Side-chain replacements in a minibinder against a GatB/YqeY domain-containing protein

The target, a GatB/YqeY domain-containing protein from a Planctomycetota bacterium: MRRRKKAATQRLRKKARGPGKERRRRAMSESILQRLKSDQKAAMKAKEKERLSLIRMLIADIRNEEIKLAKQELDDAEVLAVLRRAAKMRVDAIEDAKKVGRDETAAKEAQELAWIEVYLPKQLSDDQIREKARALVQELGIESKKDMGKFMKAWMAQYRDVSDGKTVQRILGELLNEPR

The starting minibinder, 74 residues long: MKTKKEIIKRIAKDFRKEDGDDEDFKEFFIELGKNSRELEIFSALMDVLVELGVISKKEAKKEKKEFEKELEKE

Here is the predicted structure of the unmutated complex.
């Protein structure tokens, strides 16, 4: 019997929060593909149609990459590359939908992005990107947008897995327009 | 090295270890082929389904024709 959250004993119930936390502890020993397959079964049992459809698509993307590359099984780094492409597609779709005022479409794409991000390394926030970008600008002596390629090459060497390149380019542009 | 068909057969073996029935298996391979957006890959997936007795050659031809039509529309 579930009740809505209340303040008094909330800390114990939140920390004992069930399957999500236990699944993540087990997932430290499982491949990302195995986690996706497990979550597929869970979404099917829970009748979460939209989440199930997304998970099926992610598994298909991974398996198609194996077929295209003629590789017996992708490792987690290769799987992450596939998932980052899927996430980037949603980031781009969100931006495109917002430009034309399609807020419902943007919200749907954002939900799918959030589901994909469960399997990615923790992403840098915009503030974290700005902090790290400011440091890298100083380190490399970046002075203008003409240095974008130099900046992005160095950025991706360190932060490729935890950031979106389009977002980083936007934030760099903002930084370079700040008063010194 | 391994061929695309050998990779597809391994994927099929992995799926069947999970006790999925033939209809689930058929649906998985069709979805996989559609997501590839490549006729060569779709055709190879259908060929493996036929080889494993999951669908008939007639069914495979129908699915391939429908996929070709879908690719043309985008």
């Amino acid at each position: 019997m579930r009740r809505r959250k209340k303040a008094a004993t909330q800390r114990l119930r939140k920390k004992a929060r069930g399957p999500g936390k236990e699944r993540r502890r087990r997932a430290m020993s499982e491949s990302i593909l195995q986690r996706l397959k497990s979550d597929q079964k869970a979404a099917m049992k829970a009748k979460e149609k939209e989440r199930l459809s997304l998970i099926r698509m992610l598994i298909a993307d991974i398996r198609n990459e194996e077929i295209k590359l003629a590789k017996q099984e992708l490792d987690d780094a290769e799987v992450l590359a596939v998932l980052r492409r899927a996430a980037k597609m949603r980031v781009d779709a969100i931006e495109d939908a917002k430009k034309v005022g399609r807020d419902e479409t943007a919200a749907k794409e954002a939900q799918e992005l959030a589901w994909i991000e469960v399997y990615l390394p923790k992403q840098l926030s915009d503030d974290q990107i700005r902090e790290k970008a400011r440091a890298l600008v100083q380190e490399l002596g970046i002075e203008s947008k003409k240095d974008m390629g130099k900046f992005m090459k160095a950025w991706m060497a360190q932060y490729r897995d935890v950031s979106d390149g389009k977002t980083v380019q936007r934030i760099l542009g903002e930084l370079l327009n700040e008063p010194r | 090295m391994k061929t695309k068909k050998e990779i597809i057969k391994r994927i099929a073996k992995d799926f069947r270890k999970e006790d999925g029935d033939d209809e689930d298996f058929k649906e998985f391979f069709i979805e996989l082929g559609k997501n590839s957006r490549e006729l060569e890959i779709f055709s190879a997936l259908m060929d493996v389904l036929v080889e494993l007795g999951v669908i008939s050659k007639k069914e495979a031809k129908k699915e391939k024709k429908e996929f070709e039509k879908e690719l043309e529309k985008e």

The site centers on a helical stretch of the target and the loop after it. Small Ala60 and hydrophobic Ile67 lie among the polar and charged Arg63, Asn64, Glu66 and Lys68, while the loop supplies Ala70, Lys71 and Gln72. The binder's first helix lies against Arg63, Ile67 and the loop, its second meets Ala60 and Asn64, and its third reaches Ile67 and Lys68.

Every structure and outcome here is a prediction, with no binding measurement behind it. Each design is made from, and compared with, the best one so far, called the parent sequence.

1. What happens when Ile7 to Leu and Glu18 to Val are made together in the binder's first helix? The design ranks far lower than the parent sequence and is dropped. Ile7 normally nestles against target Glu66, Ile67, Ala70, Lys71 and Gln72, while Glu18 forms a salt bridge with target Lys37. Leucine branches at a different carbon and valine has no charge, so either fit or charge pairing could suffer. The altered binder cannot be placed reliably on the target, and the two effects cannot be separated.

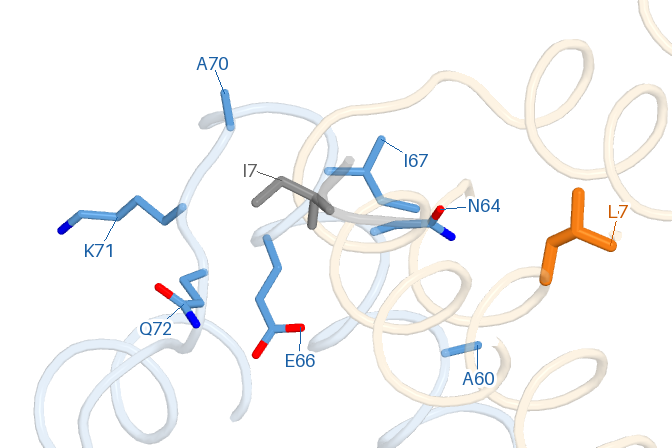
Ile7 to Leu is overlaid on the parent's pose, with the old side chain gray, the new one orange, and target residues including Glu66, Ile67, Ala70 and Gln72 blue. In every panel, a dashed line is a polar contact in that particular model; the description keeps to bonds found in a majority of the models.

2. How does the binder fare with Ile8 to Trp in its first helix and Ser36 to Tyr in its second? It ranks far lower, so the parent sequence stays. Ile8 rests against target Ile67, and Ser36 only grazes target Asn64 and Lys68. Both replacements bring in large aromatic rings, which may crowd the interface, but no dependable model of the new complex emerges to show whether either does.

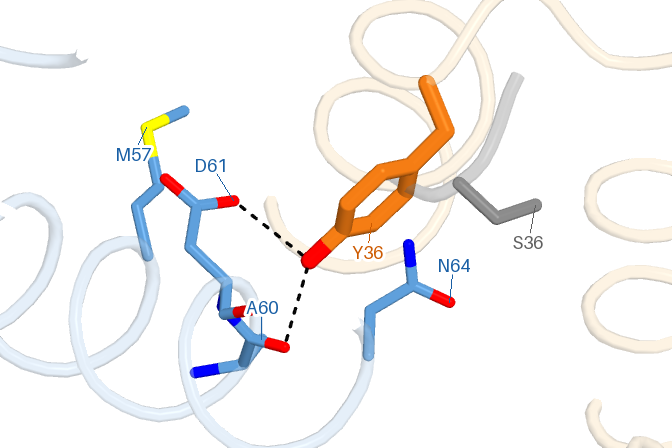
Ser36 to Tyr is shown with target Met57, Ala60, Asp61 and Asn64.

3. What follows from Ile7 to Gln with Arg10 to Asn, both in the first helix? This pair ranks far lower and is discarded. Glutamine puts a polar amide where Ile7 fits against the end of the target helix. Asparagine is much shorter than Arg10, which lies along target Gln72 and hydrogen-bonds to its backbone. Losing hydrophobic packing at position 7 is a plausible cause, although the replacements come together and the new binding arrangement is uncertain.

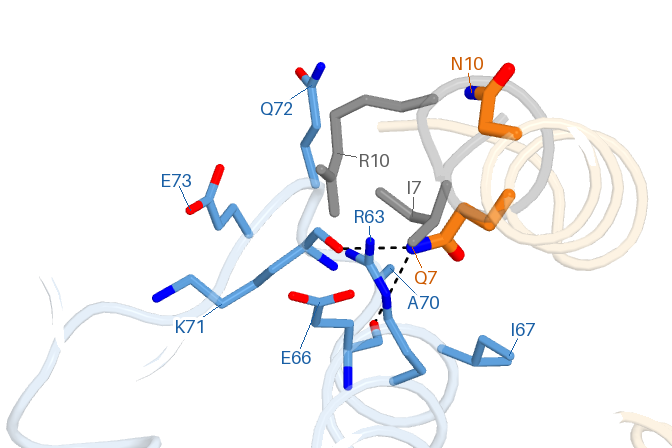
Ile7 to Gln and Arg10 to Asn appear near target Arg63, Glu66, Ile67 and Gln72.

4. Where does Lys2 to Glu, in the binder's opening loop, place the design? Lower than the parent sequence, which is kept. Lys2 leans on target Gln72, whereas glutamate makes no lasting contact with the target. The shorter, negatively charged side chain may suit this edge less well, though so small a change in contacts leaves the cause unclear.

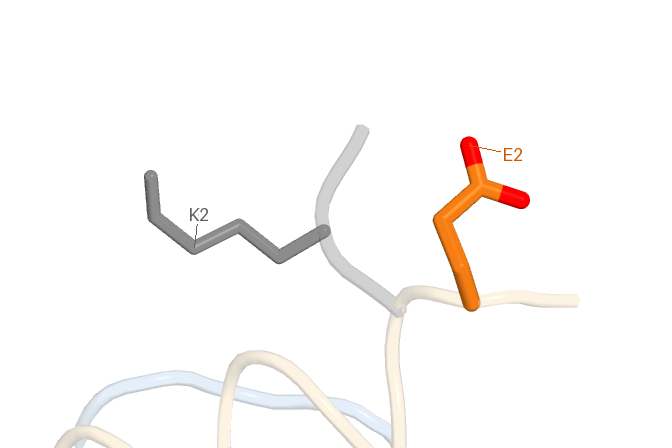
Lys2 to Glu is shown with the old binder laid onto the new pose and no target residue near enough to draw.

5. What is the effect of Asn35 to Ser in the second helix with Leu45 to Met in the third? The result ranks far lower, and neither replacement is retained. Position 35 trades contact with target Ala60 for a hydrogen bond to Asn64, and Met45 settles against target Ile67, which leucine only brushes. Binder Phe15 also gains contact with target Ile59 and Arg63. However, the salt bridge from binder Glu38 to target Lys68 disappears. That loss may outweigh the gains, and added contacts evidently do not guarantee a higher rank.

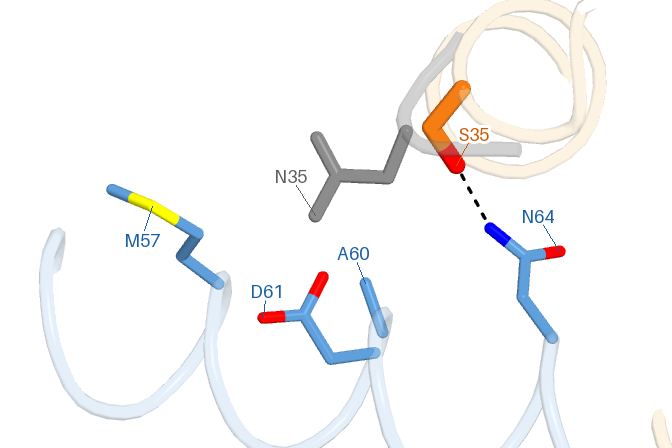
Asn35 to Ser is drawn beside target Met57, Ala60, Asp61 and Asn64.

6. How do Lys4 to Asn in the first helix and Phe28 to Leu in the second compare with the parent sequence? Together they rank far lower and are set aside. Lys4 lies against target Ile67, probably using the hydrocarbon part of its long side chain, and Phe28 lightly touches target Ile59 and Arg63. Both replacements reduce nonpolar surface, which could matter at the interface or within the binder's own fold. No trustworthy placement of this binder is available to settle the matter.

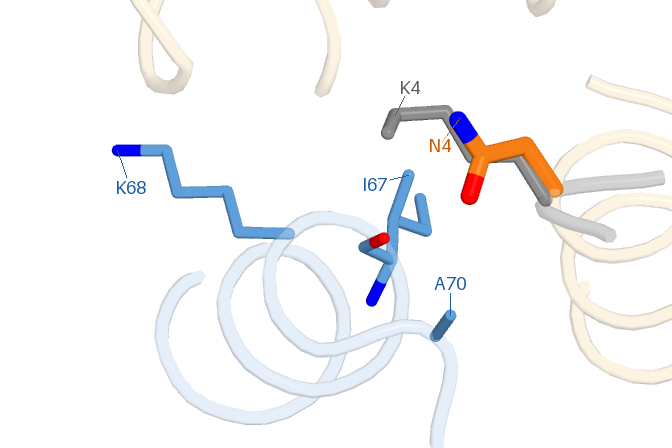
Lys4 to Asn is shown near target Ile67, Lys68 and Ala70.

7. What does Arg10 to Gln do alone in the first helix? The rank is about the same, and the parent sequence keeps arginine. Glutamine still lies against target Gln72. It gives up the hydrogen bond to that residue's backbone, but also removes a positive charge close to target Arg63. The lost bond and the relieved repulsion may cancel, or both may be minor.

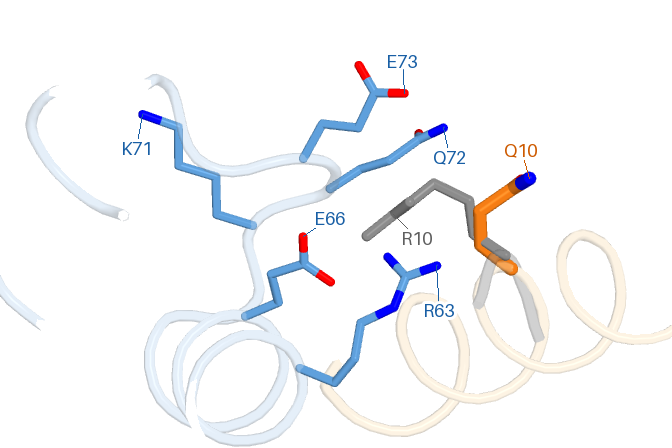
Arg10 to Gln appears with target Arg63, Glu66, Lys71, Gln72 and Glu73.

8. What comes of Glu6 to Asp in the first helix with Leu32 to Met in the second? The design ranks higher and becomes the parent sequence, carrying both replacements forward. Neither acid at position 6 holds a contact with the target. Like leucine, Met32 sits against target Ala60 and Arg63 and makes a backbone hydrogen bond to Asn64, though it no longer packs against Asn64. Elsewhere, binder Asp24 gains a salt bridge with target Arg56, and binder Phe28 meets target Ala60 as binder Asn35 loosens from it. Flexible, unbranched methionine may let the second helix seat more favorably, but a contribution from Asp6 cannot be excluded.

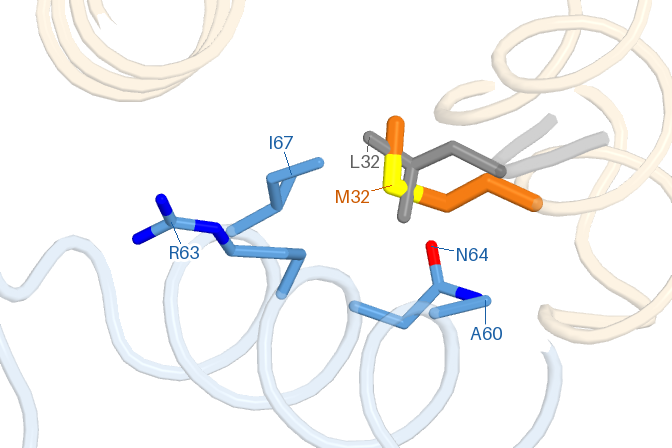
Leu32 to Met is shown with target Ala60, Arg63, Asn64 and Ile67.

9. How does Ile7 to Val in the first helix affect the design? It ranks about level with the parent sequence, so isoleucine stays. Valine keeps the contacts with target Glu66, Ile67, Ala70 and Lys71 but loses Gln72. It is a carbon smaller yet still hydrophobic and branched next to the backbone, which seems enough for this spot.

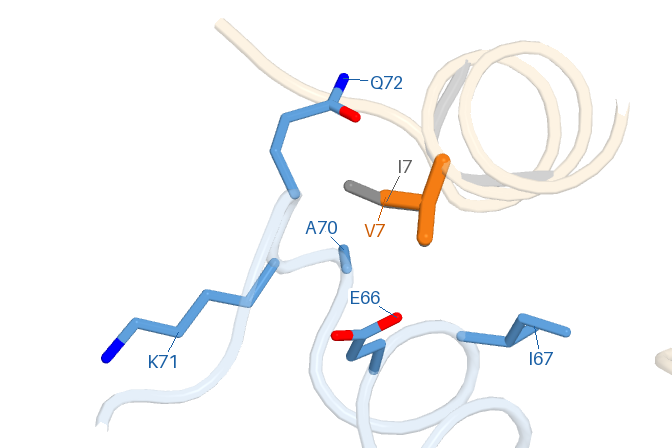
Ile7 to Val is shown near target Glu66, Ile67, Ala70, Lys71 and Gln72, with the old binder laid onto the new pose.

10. What happens with Asp14 to Thr in the first helix and Asp24 to Gln in the second? The design ranks far lower, leaving the parent sequence in place. Asp14 forms a salt bridge with target Arg63, and Asp24 forms one with target Arg56. Threonine and glutamine can hydrogen-bond, but neither offers an arginine a negative charge. Lost charge pairing is the likely explanation, although the new complex is too uncertain to inspect and each replacement's share is unknown.

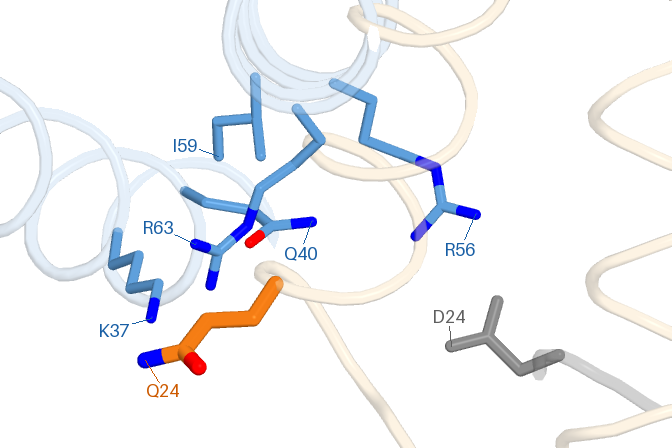
Asp24 to Gln is overlaid on the parent's pose near target Lys37, Gln40, Arg56, Ile59 and Arg63.

11. Where does a design with Asp14 to Tyr in the first helix and Asn35 to Asp in the second rank? Far lower, and it is not taken forward. Tyrosine puts a bulky neutral ring in place of the acid that pairs with target Arg63. Asn35 skims target Met57, Ala60, Asp61 and Asn64, so aspartate there would bring a negative charge near Asp61. A lost attraction, a new repulsion or both could be responsible, but the model yields no reliable arrangement to check.

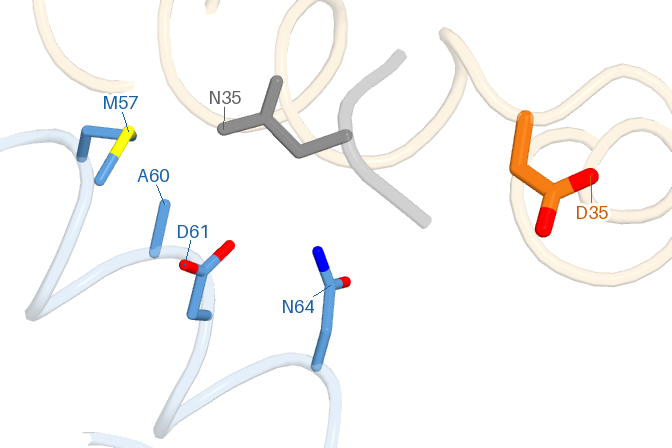
Asn35 to Asp is overlaid on the parent's pose beside target Met57, Ala60, Asp61 and Asn64.

12. What does Asn35 to Arg do alone in the second helix? It ranks higher, and Arg35 joins the parent sequence. Where asparagine makes only glancing contacts, the longer arginine lies against target Met57 and forms a salt bridge with Asp61. Its hydrocarbon stem suits the methionine and its positive tip suits the acid. It also comes close to target Arg90, but the gains apparently outweigh that repulsion.

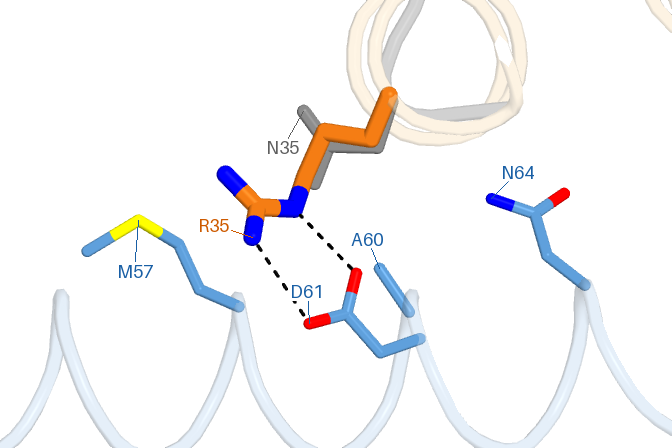
Asn35 to Arg is drawn with target Met57, Ala60, Asp61 and Asn64.

13. With Arg35 in place, how does Ile7 to Val fare in the first helix? The rank is essentially unchanged, and the parent sequence retains Ile7. Valine again touches target Glu66, Ile67, Ala70 and Lys71 without reaching Gln72. Binder Lys4 gains a hydrogen bond to the backbone of target Lys68, with no evident net benefit. The contact between position 7 and target Gln72 thus appears dispensable in both backgrounds.

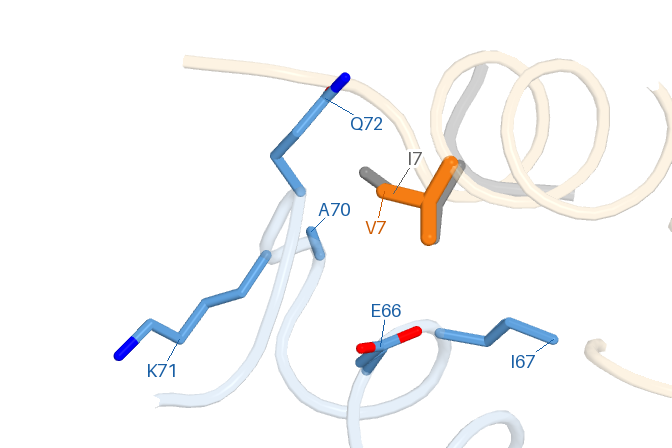
Ile7 to Val appears among target Glu66, Ile67, Ala70, Lys71 and Gln72.

14. What results from Lys2 to Arg in the opening loop with Met32 to Ile in the second helix? This combination ranks lower and is dropped. Arg2 rests on target Gln72, which Lys2 only grazes in the current parent sequence. Ile32 contacts target Ala60, Arg63 and Asn64 but lacks the backbone hydrogen bond to Asn64. Binder Glu18 and Arg35 gain packing against target Lys37 and Asp61 respectively, while binder Asp24 loses its bridge to Arg56 and binder Phe28 loses its contact with Ala60. Branched isoleucine may seat the second helix less well, although its effect is not isolated from that of Arg2.

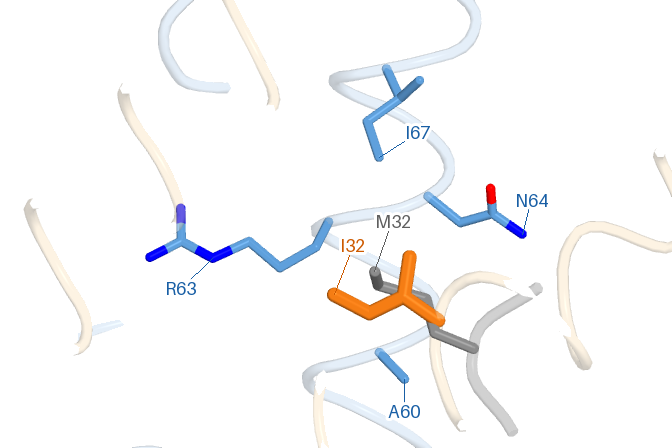
Met32 to Ile is shown beside target Ala60, Arg63, Asn64 and Ile67.

15. How does Met32 to Ala, alone in the second helix, compare? It ranks far lower, so methionine remains. Alanine preserves the contact with target Ala60 and the backbone hydrogen bond to Asn64, but its methyl group no longer reaches Arg63. The hydrogen bond is evidently not sufficient, and the position seems to need a side chain long enough to cover the nonpolar stem of that arginine.

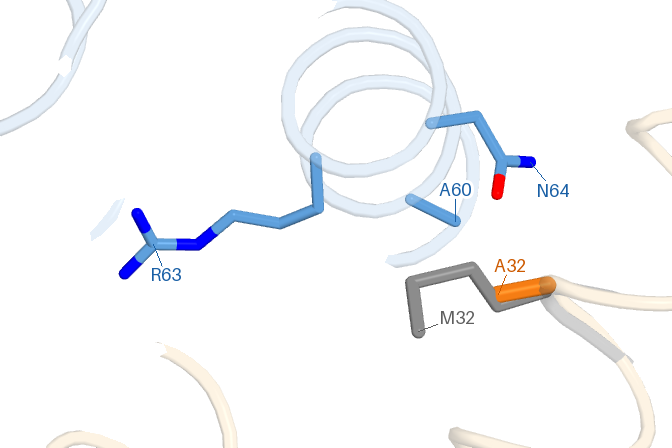
Met32 to Ala is drawn with target Ala60, Arg63 and Asn64.

16. What is the effect of Arg37 to Gly, in the loop between the binder's second and third helices? The rank hardly moves, and the parent sequence stands. Neither residue has a persistent contact with the target, which probably explains why losing a large charged side chain is tolerated. Binder Glu18 gains packing against target Lys37, without a clear effect.

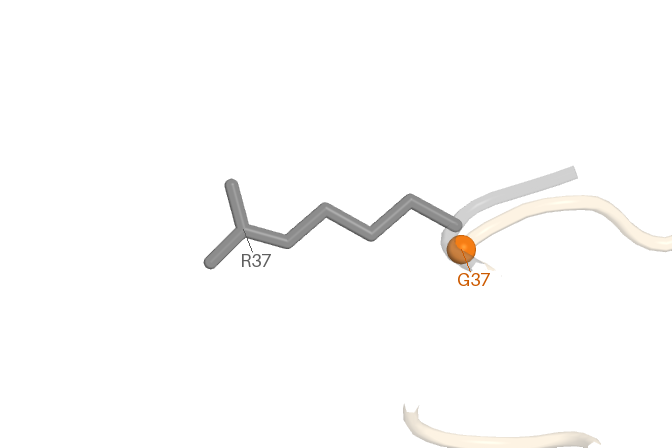
Arg37 to Gly is shown with no target residue close enough to draw.

17. Where does Lys2 to Pro in the opening loop leave the design? About even with the parent sequence, which keeps lysine. Lys2 brushes target Ala70 and Gln72, and proline brushes only Ala70. There is little contact to lose, and a loop near the chain's end can plausibly accommodate proline's rigid ring. A positive charge seems unnecessary here, even though glutamate ranks lower in the starting background.

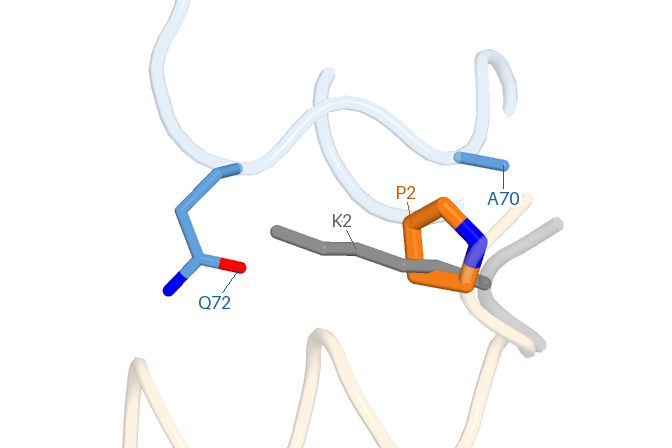
Lys2 to Pro appears near target Ala70 and Gln72.

The best design overall is design 12, which carries Glu6 to Asp, Leu32 to Met and Asn35 to Arg. It ranks far higher than the starting binder, and its interface is predicted with confidence.

Its sequence is: MKTKKDIIKRIAKDFRKEDGDDEDFKEFFIEMGKRSRELEIFSALMDVLVELGVISKKEAKKEKKEFEKELEKE

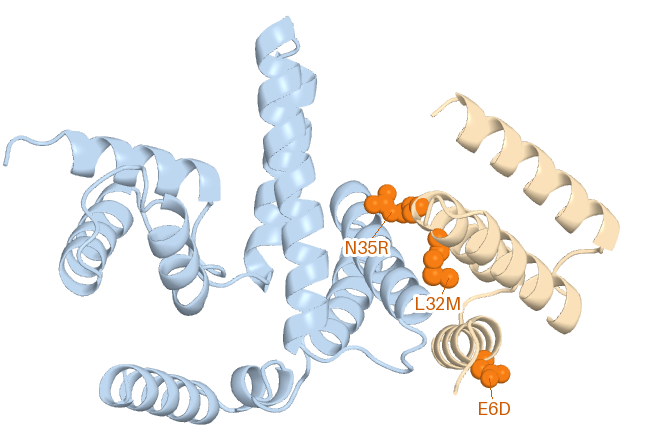
The whole final complex shows the target in pale blue and the binder in pale orange, with side chains that differ from the start as orange spheres.

The predictions favor a binder that surrounds target Ile67 with nonpolar surface, supplied here by Ile7, Ile8, Ile11, Ile41 and probably the stem of Lys4. Position 7 accepts isoleucine or valine, both hydrophobic and branched next to the backbone. Over target Ala60 and Arg63, they favor a long, flexible hydrophobic residue at binder position 32, with Phe28 alongside against target Arg56 and Ala60. Alanine at 32 is costly, while methionine's advantage over leucine and isoleucine is seen only in paired replacements.

Around this core, the favored design matches the target's charges. Binder Asp14, Glu18, Asp24 and Glu38 pair with target Arg63, Lys37, Arg56 and Lys68 respectively. Binder position 35 favors a long positive side chain that reaches target Met57 and Asp61, the only gain traced to a single replacement. The edges allow more freedom, with glutamine tolerated at binder position 10, glycine at 37 and proline at 2.

For predicted binding, the changes to avoid are a very small residue at 32 and glutamate at 2. Paired replacements also argue, less specifically, against removing the salt-bridging acids, placing an acid at 35, putting leucine or glutamine at 7, trimming positions 4 and 28, or adding large aromatic rings at 8 and 36.